Researcher: A loop phenylalanine sits beside the strands of this site on the DUF3421 domain-containing protein from Aquibium oceanicum.

The target sequence is MLVSAVLAVGFPTAASAAEWVNGSYGSMPPPTITPNGGYEANGEPLFVCRASMNGGMHPGKIRNGFNGCNIGYGGREETVVSYQVFTGHGRWTTAQFGAIPQGMIQAGWEANGQPLGVCRAQWSDGVHPGKIRNGFSGCNIGYGGREITVNVYEVLTN

The starting minibinder, of 64 residues, is NLSGVTEADMIGFTPKLRFFVNLLVQIYEQNGGKIDDERVIDHFLKNLNKEDRKKFLKILKKLQ

The predicted pose of the binder on its target:
Amino acid sequence: MLVSAVLAVGFPTAASAAEWVNGSYGSMPPPTITPNGGYEANGEPLFVCRASMNGGMHPGKIRNGFNGCNIGYGGREETVVSYQVFTGHGRWTTAQFGAIPQGMIQAGWEANGQPLGVCRAQWSDGVHPGKIRNGFSGCNIGYGGREITVNVYEVLTN
Amino acid sequence: NLSGVTEADMIGFTPKLRFFVNLLVQIYEQNGGKIDDERVIDHFLKNLNKEDRKKFLKILKKLQ
């Protein structure tokens, strides 16, 4: 072990700083660095994004053809044209009925600071990214102009 | 592998049914080889058509 210890093996702080890429008006990072987050009913890929809304940072979904990051908020699906797209690493861990598995990646926060994670859930023949936190009964996704809660889902975890 | 469910069991499944079976198997393994929350079963059944329900129930029976 290097006892002068100025540098840890794998310097993980630098990798963490590159996990979110800014986007606007539907722009996407290169597909080679943008992990799949789900799919529409026709198989078109969906990706994880997050966007600022009323003092919070809210995970949601984006794909080619969207005008921005689509988040569930206040019972509606909202499109935010300035956002970040997830380009980091994680695994999808199955959970249900409000359970949040160990290792949830904090992708955002409510206005009061409460952490928000990323989830995804099956709805209308697709798998859709959304948001989850303590107190939700499941994964909250935006779909068809509305915020939908799905009780069996996957959470993005380290 | 705890479950005994294989690709052969899922031949001809729709993508939705395959996704649900994979979630079911994951929950089964997380719970030490059982499904004991009826709400989980109800969630899957209410979101499947009649044909896929029959296939799902066959998988569930195999987890006995």

Modeller: That is target F97. The binder meets the site with two helices, and each step is compared with the reference, the best design so far. All structures and binding effects here are model predictions, not experimental findings.

Researcher: What about V40T+H43D? On binder helix 2, V40 touches target Q96 and H43 touches target V152.

Modeller: The pair ranks far lower, with no reliable pose. A hydroxyl and a carboxylate may be costly to bury, but their effects can't be separated.

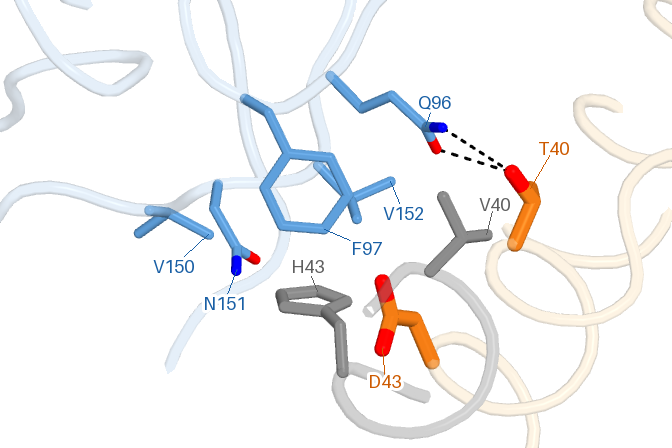
V40T+H43D with target Q96, F97 and V150 to V152; in close-ups, old side chains are gray, new ones orange and target residues blue. Here and below, any dashes link polar atoms that lie close in one sampled model; the discussion ignores those that don't recur across predictions.

Researcher: And Q26L+F44M? Binder Q26, on helix 1, rests against target T94, and F44, on helix 2, against target V152.

Modeller: A large predicted loss, and the placement is uncertain. Leucine gives up glutamine's hydrogen-bonding ability and methionine lacks a rigid ring; either could matter.

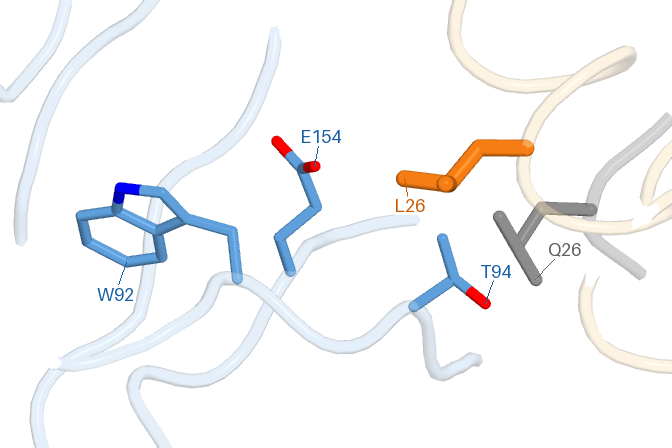
Q26L with target W92, T94 and E154.

Researcher: On helix 1, F20 meets target Q122, while L23 meets target T94 and E154. How does F20Y+L23T fare?

Modeller: It is computed to be strongly unfavorable, with no trustworthy pose. Short, branched threonine may underfill the space and suits helices poorly, though tyrosine could share the blame.

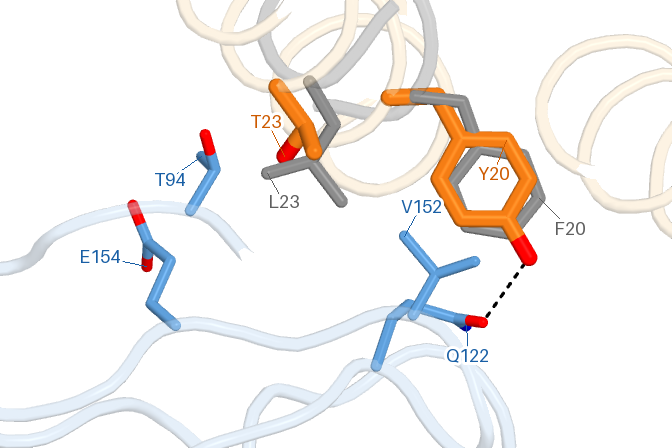
F20Y+L23T with target T94, Q122, V152 and E154.

Researcher: F19L+Q26M changes the helix 1 ring lying across target Q122, V127 and E154, plus the glutamine on target T94.

Modeller: Predicted affinity is much lower, and no dependable complex emerges. Leucine may cover less of that surface, and methionine lacks the amide.

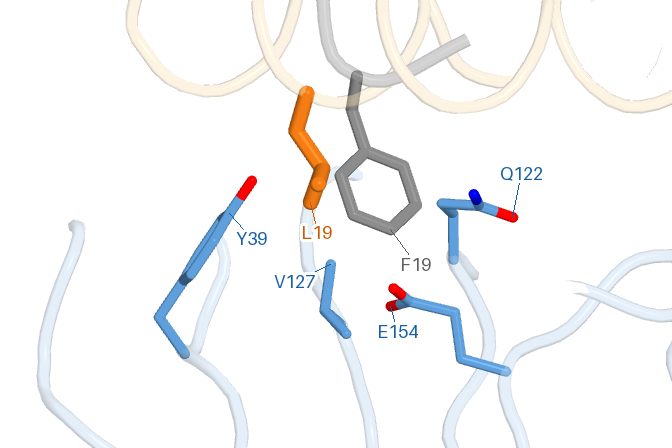
F19L with target Y39, Q122, V127 and E154.

Researcher: What does R39K do alone? The helix 2 arginine lies against target F97.

Modeller: It ranks far lower and leaves the pose unresolved. The charge is unchanged, so perhaps this design depends on arginine's flat end meeting the ring.

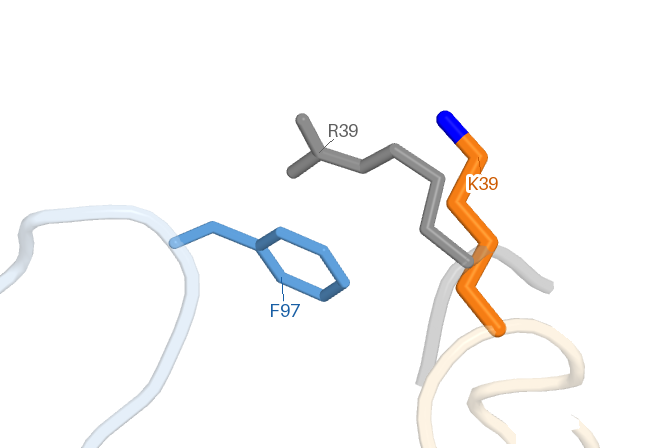
R39K with target F97.

Researcher: Consider K16R+F19W. Binder K16 touches target Q122 and forms a salt bridge with target D125; F19 covers target Q122, V127 and E154.

Modeller: That is predicted to be highly deleterious, with no reliable placement. Both side chains grow, so crowding is possible.

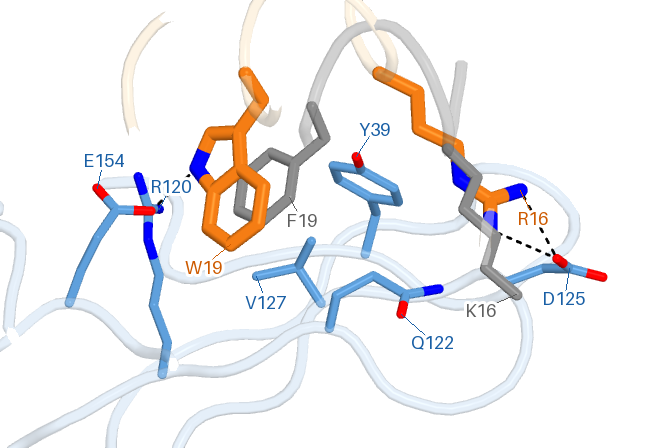
K16R+F19W with target Y39, R120, Q122, D125, V127 and E154.

Researcher: And V40I, at the valine against target Q96?

Modeller: The predicted loss is large and the pose uncertain. Room may be limited, but no contacts are available to explain it.

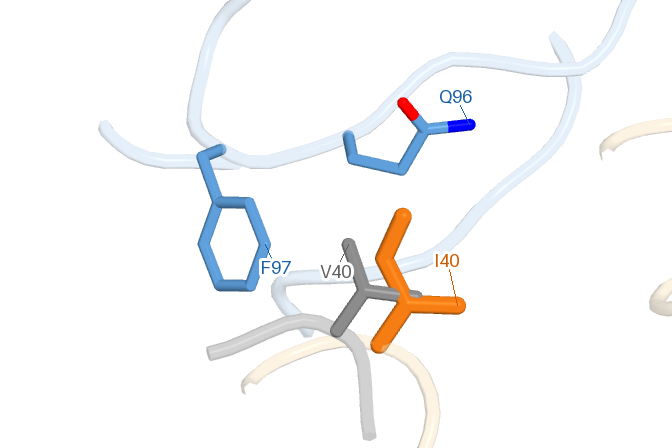
V40I with target Q96 and F97.

Researcher: L23M replaces the leucine on target T94 and E154. What happens?

Modeller: It ranks higher and becomes the reference. M23 touches target T94, V152 and Y153, and binder Q26 gains a hydrogen bond to the target T94 backbone. Methionine's longer, flexible chain probably reaches across the strands better while staying nonpolar.

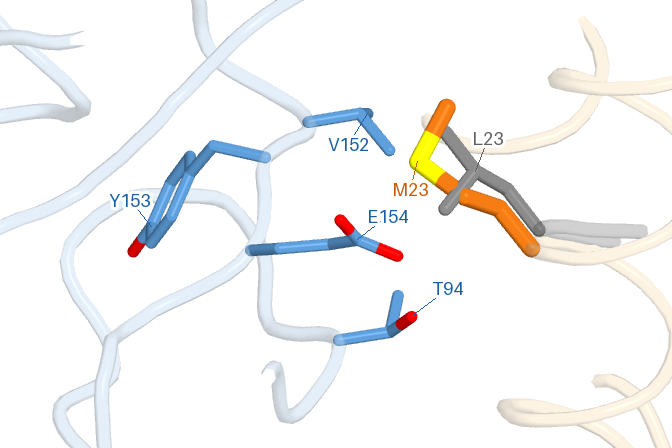
L23M with target T94, V152, Y153 and E154.

Researcher: How about R39K+H43W, where the old residues touch target F97 and V152, respectively?

Modeller: A predicted gain, and both swaps carry forward. K39 stays on target F97 and W43 spans target V150 and V152, although binder K16 loses its salt bridge to target D125. The broad indole plausibly covers the valines better. R39K alone ranks far lower, which points toward tryptophan, but that comparison predates M23.

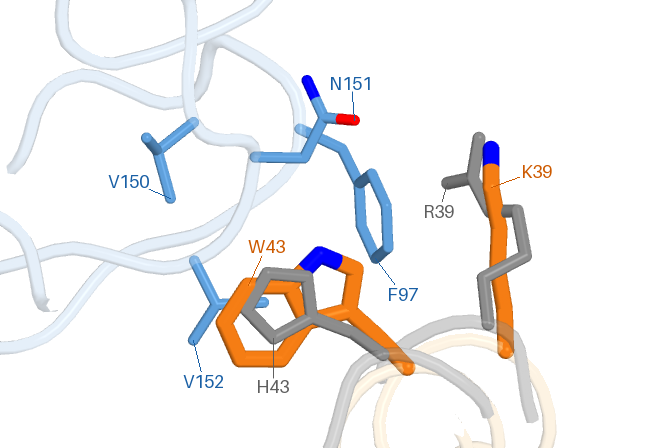
R39K+H43W with target F97, V150, N151 and V152.

Researcher: In P15K+N49D, the helix 1 proline only grazes target Y39, and the binder's loop asparagine makes no lasting target contact.

Modeller: Predicted affinity is far lower, without a dependable pose. The old contacts don't explain why.

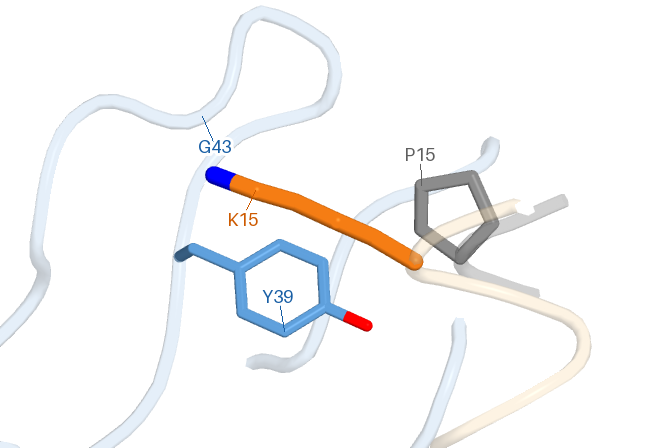
P15K with target Y39 and G43.

Researcher: What of Q30V? This helix 1 glutamine hydrogen-bonds to the target T94 backbone.

Modeller: It is computed to be very unfavorable, and the binder has no clear placement. Valine's side chain cannot make that bond, the likely cause.

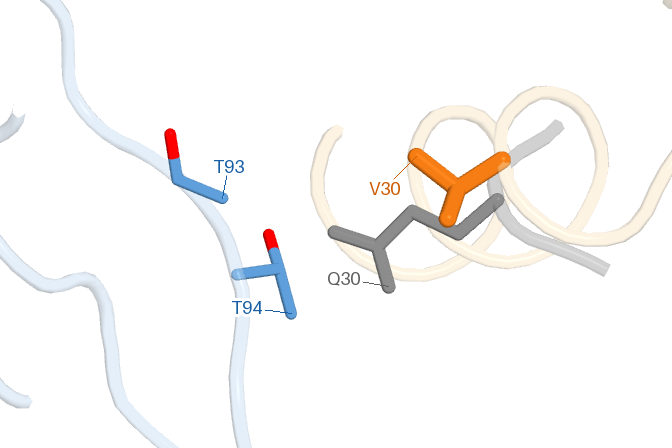
Q30V with target T93 and T94.

Researcher: Take F19Y+V40I. F19 lies on target Q122, V127 and E154, and V40 now touches target Q96 and F97.

Modeller: It ranks lower. Both positions keep their partners, and Y19 adds a hydrogen bond to target E154. However, binder M23 loses target E154, and binder Q26 loses a hydrogen bond to the target W92 backbone. The new bond may not repay the disturbance, and isoleucine could contribute too.

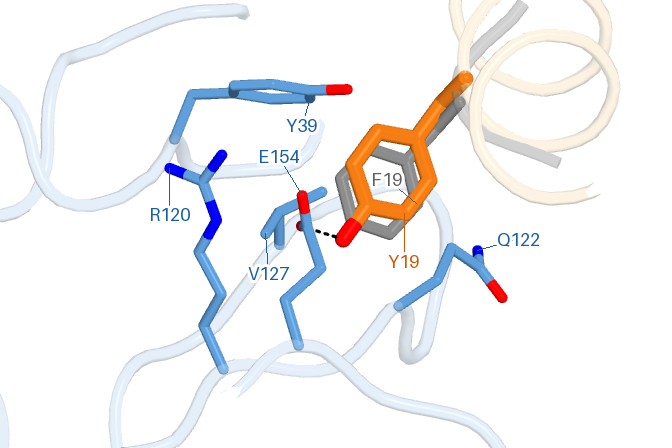
F19Y with target Y39, R120, Q122, V127 and E154.

Researcher: F20W+W43Y alters the binder rings on target Q122 and on target V150 and V152. How does it compare?

Modeller: The prediction is strongly deleterious, with the pose in doubt. Position 20 may become crowded while position 43 loses coverage.

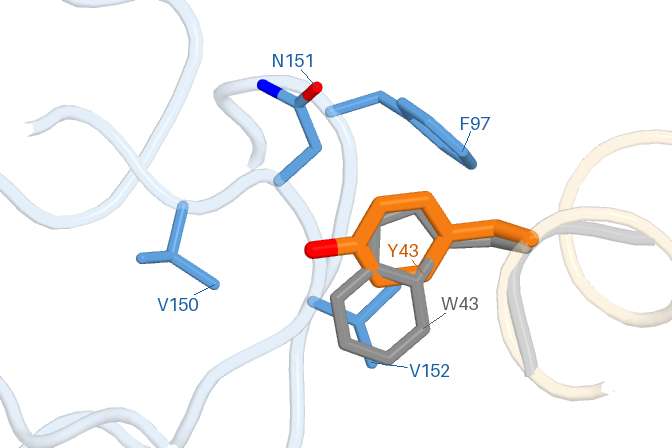
W43Y, laid onto the earlier design's pose, with target F97, V150, N151 and V152.

Researcher: And P15K+N22K on helix 1? P15 just brushes target Y39, and N22 has no consistent partner.

Modeller: Predicted affinity is higher, so both join the reference. K15 rests on target Y39, and K22 forms a salt bridge with target E154 despite the positive target R120 nearby. Either may help. Since P15K also appears in a large loss with N49D, its effect seems to depend on the accompanying swap.

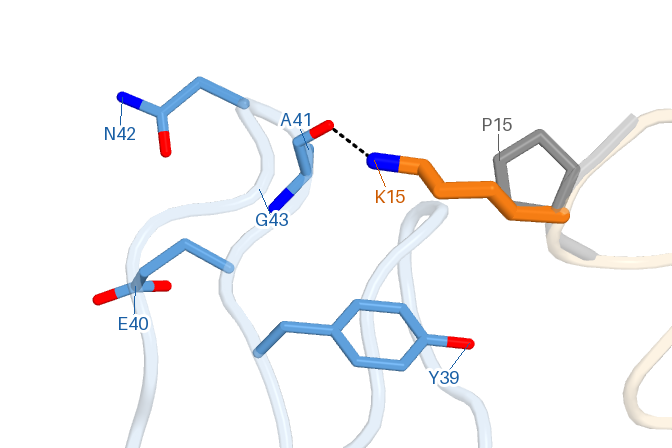
P15K with target Y39, E40, A41, N42 and G43.

Researcher: With K15F+I27L, the lysine on target Y39 changes along with the helix 1 isoleucine on target T94.

Modeller: It ranks much lower and yields no credible pose. Lysine's flexibility or isoleucine's branching may matter, but neither is isolated.

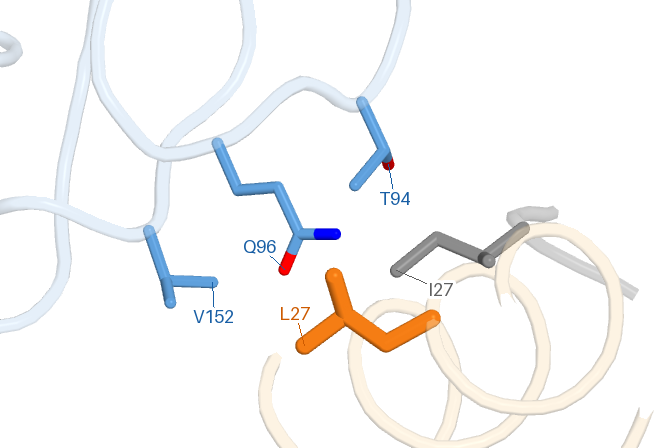
I27L with target T94, Q96 and V152.

Researcher: What about M23Q+W43H? In the reference, M23 touches target T94, V152, Y153 and E154, and W43 touches target F97, V150 and V152.

Modeller: A large predicted loss, with no reliable complex. Both replacements are more polar, which probably weakens the cover around target V152.

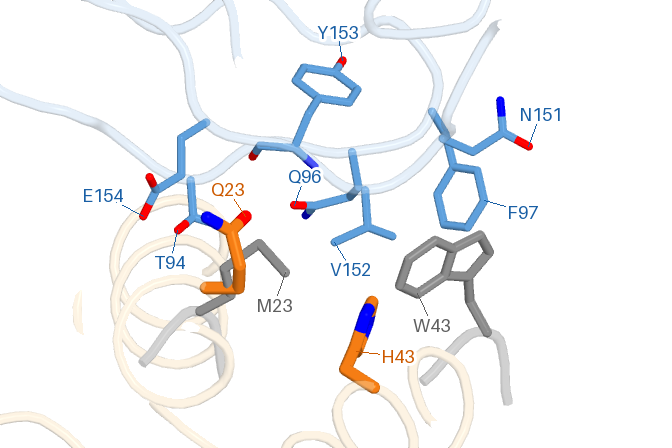
M23Q+W43H, laid onto the earlier design's pose, with target T94, Q96, F97 and N151 to E154.

Researcher: And K39N+W43Y? K39 lies on target F97, and W43 on target F97, V150 and V152.

Modeller: It is computed to be unfavorable. N39 still meets target F97, but Y43 retains only target V152. The smaller ring likely covers too little, though asparagine may also cost something.

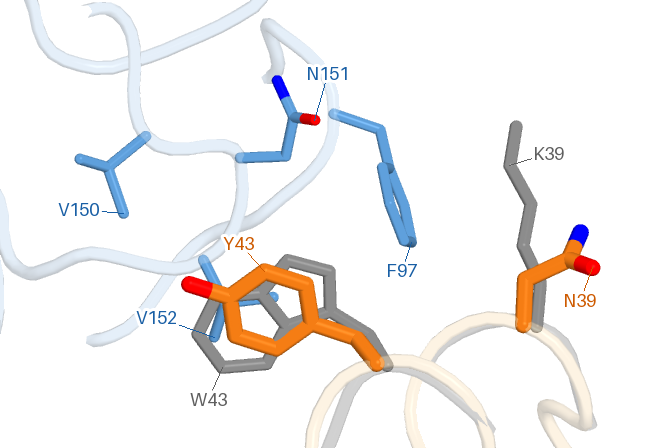
K39N+W43Y with target F97, V150, N151 and V152.

Researcher: Which design is best overall?

Modeller: The one carrying P15K+N22K+L23M+R39K+H43W. It ranks far higher than the start, and its interface is predicted with confidence.

Its sequence is NLSGVTEADMIGFTKKLRFFVKMLVQIYEQNGGKIDDEKVIDWFLKNLNKEDRKKFLKILKKLQ

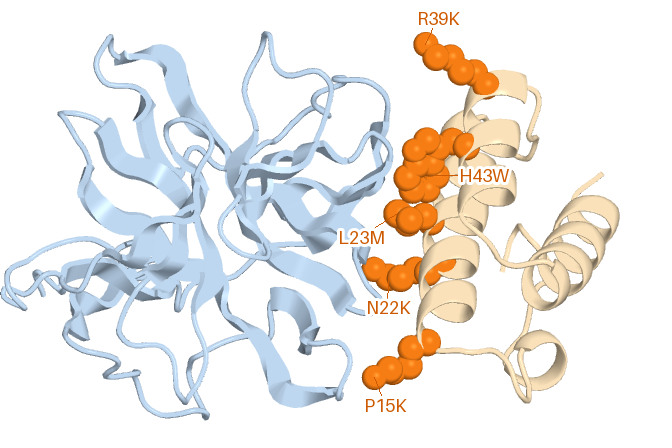
The final complex, with the target pale blue, the binder pale orange and side chains that differ from the start as orange spheres.

Researcher: So what does this target want from a binder?

Modeller: The predictions favor nonpolar cover around target V152: flexible methionine at binder 23, and broad tryptophan at 43 reaching target F97 and V150. They favor hydrogen-bonding glutamines at binder 26 and 30, facing the target backbone around T94, and lysines at 15 and 22 together, meeting target Y39 and E154.

The best design also keeps binder F19, F20 and K16 on target Q122, I27 on target T94, V40 and K39 on target F97, and F44 on target V152. The predictions argue against polar residues at binder 23, smaller ones at 43, nonpolar replacements for the glutamines, and larger side chains at 19, 20 or 40. Most of those warnings come from paired swaps, so they are less certain for any single position.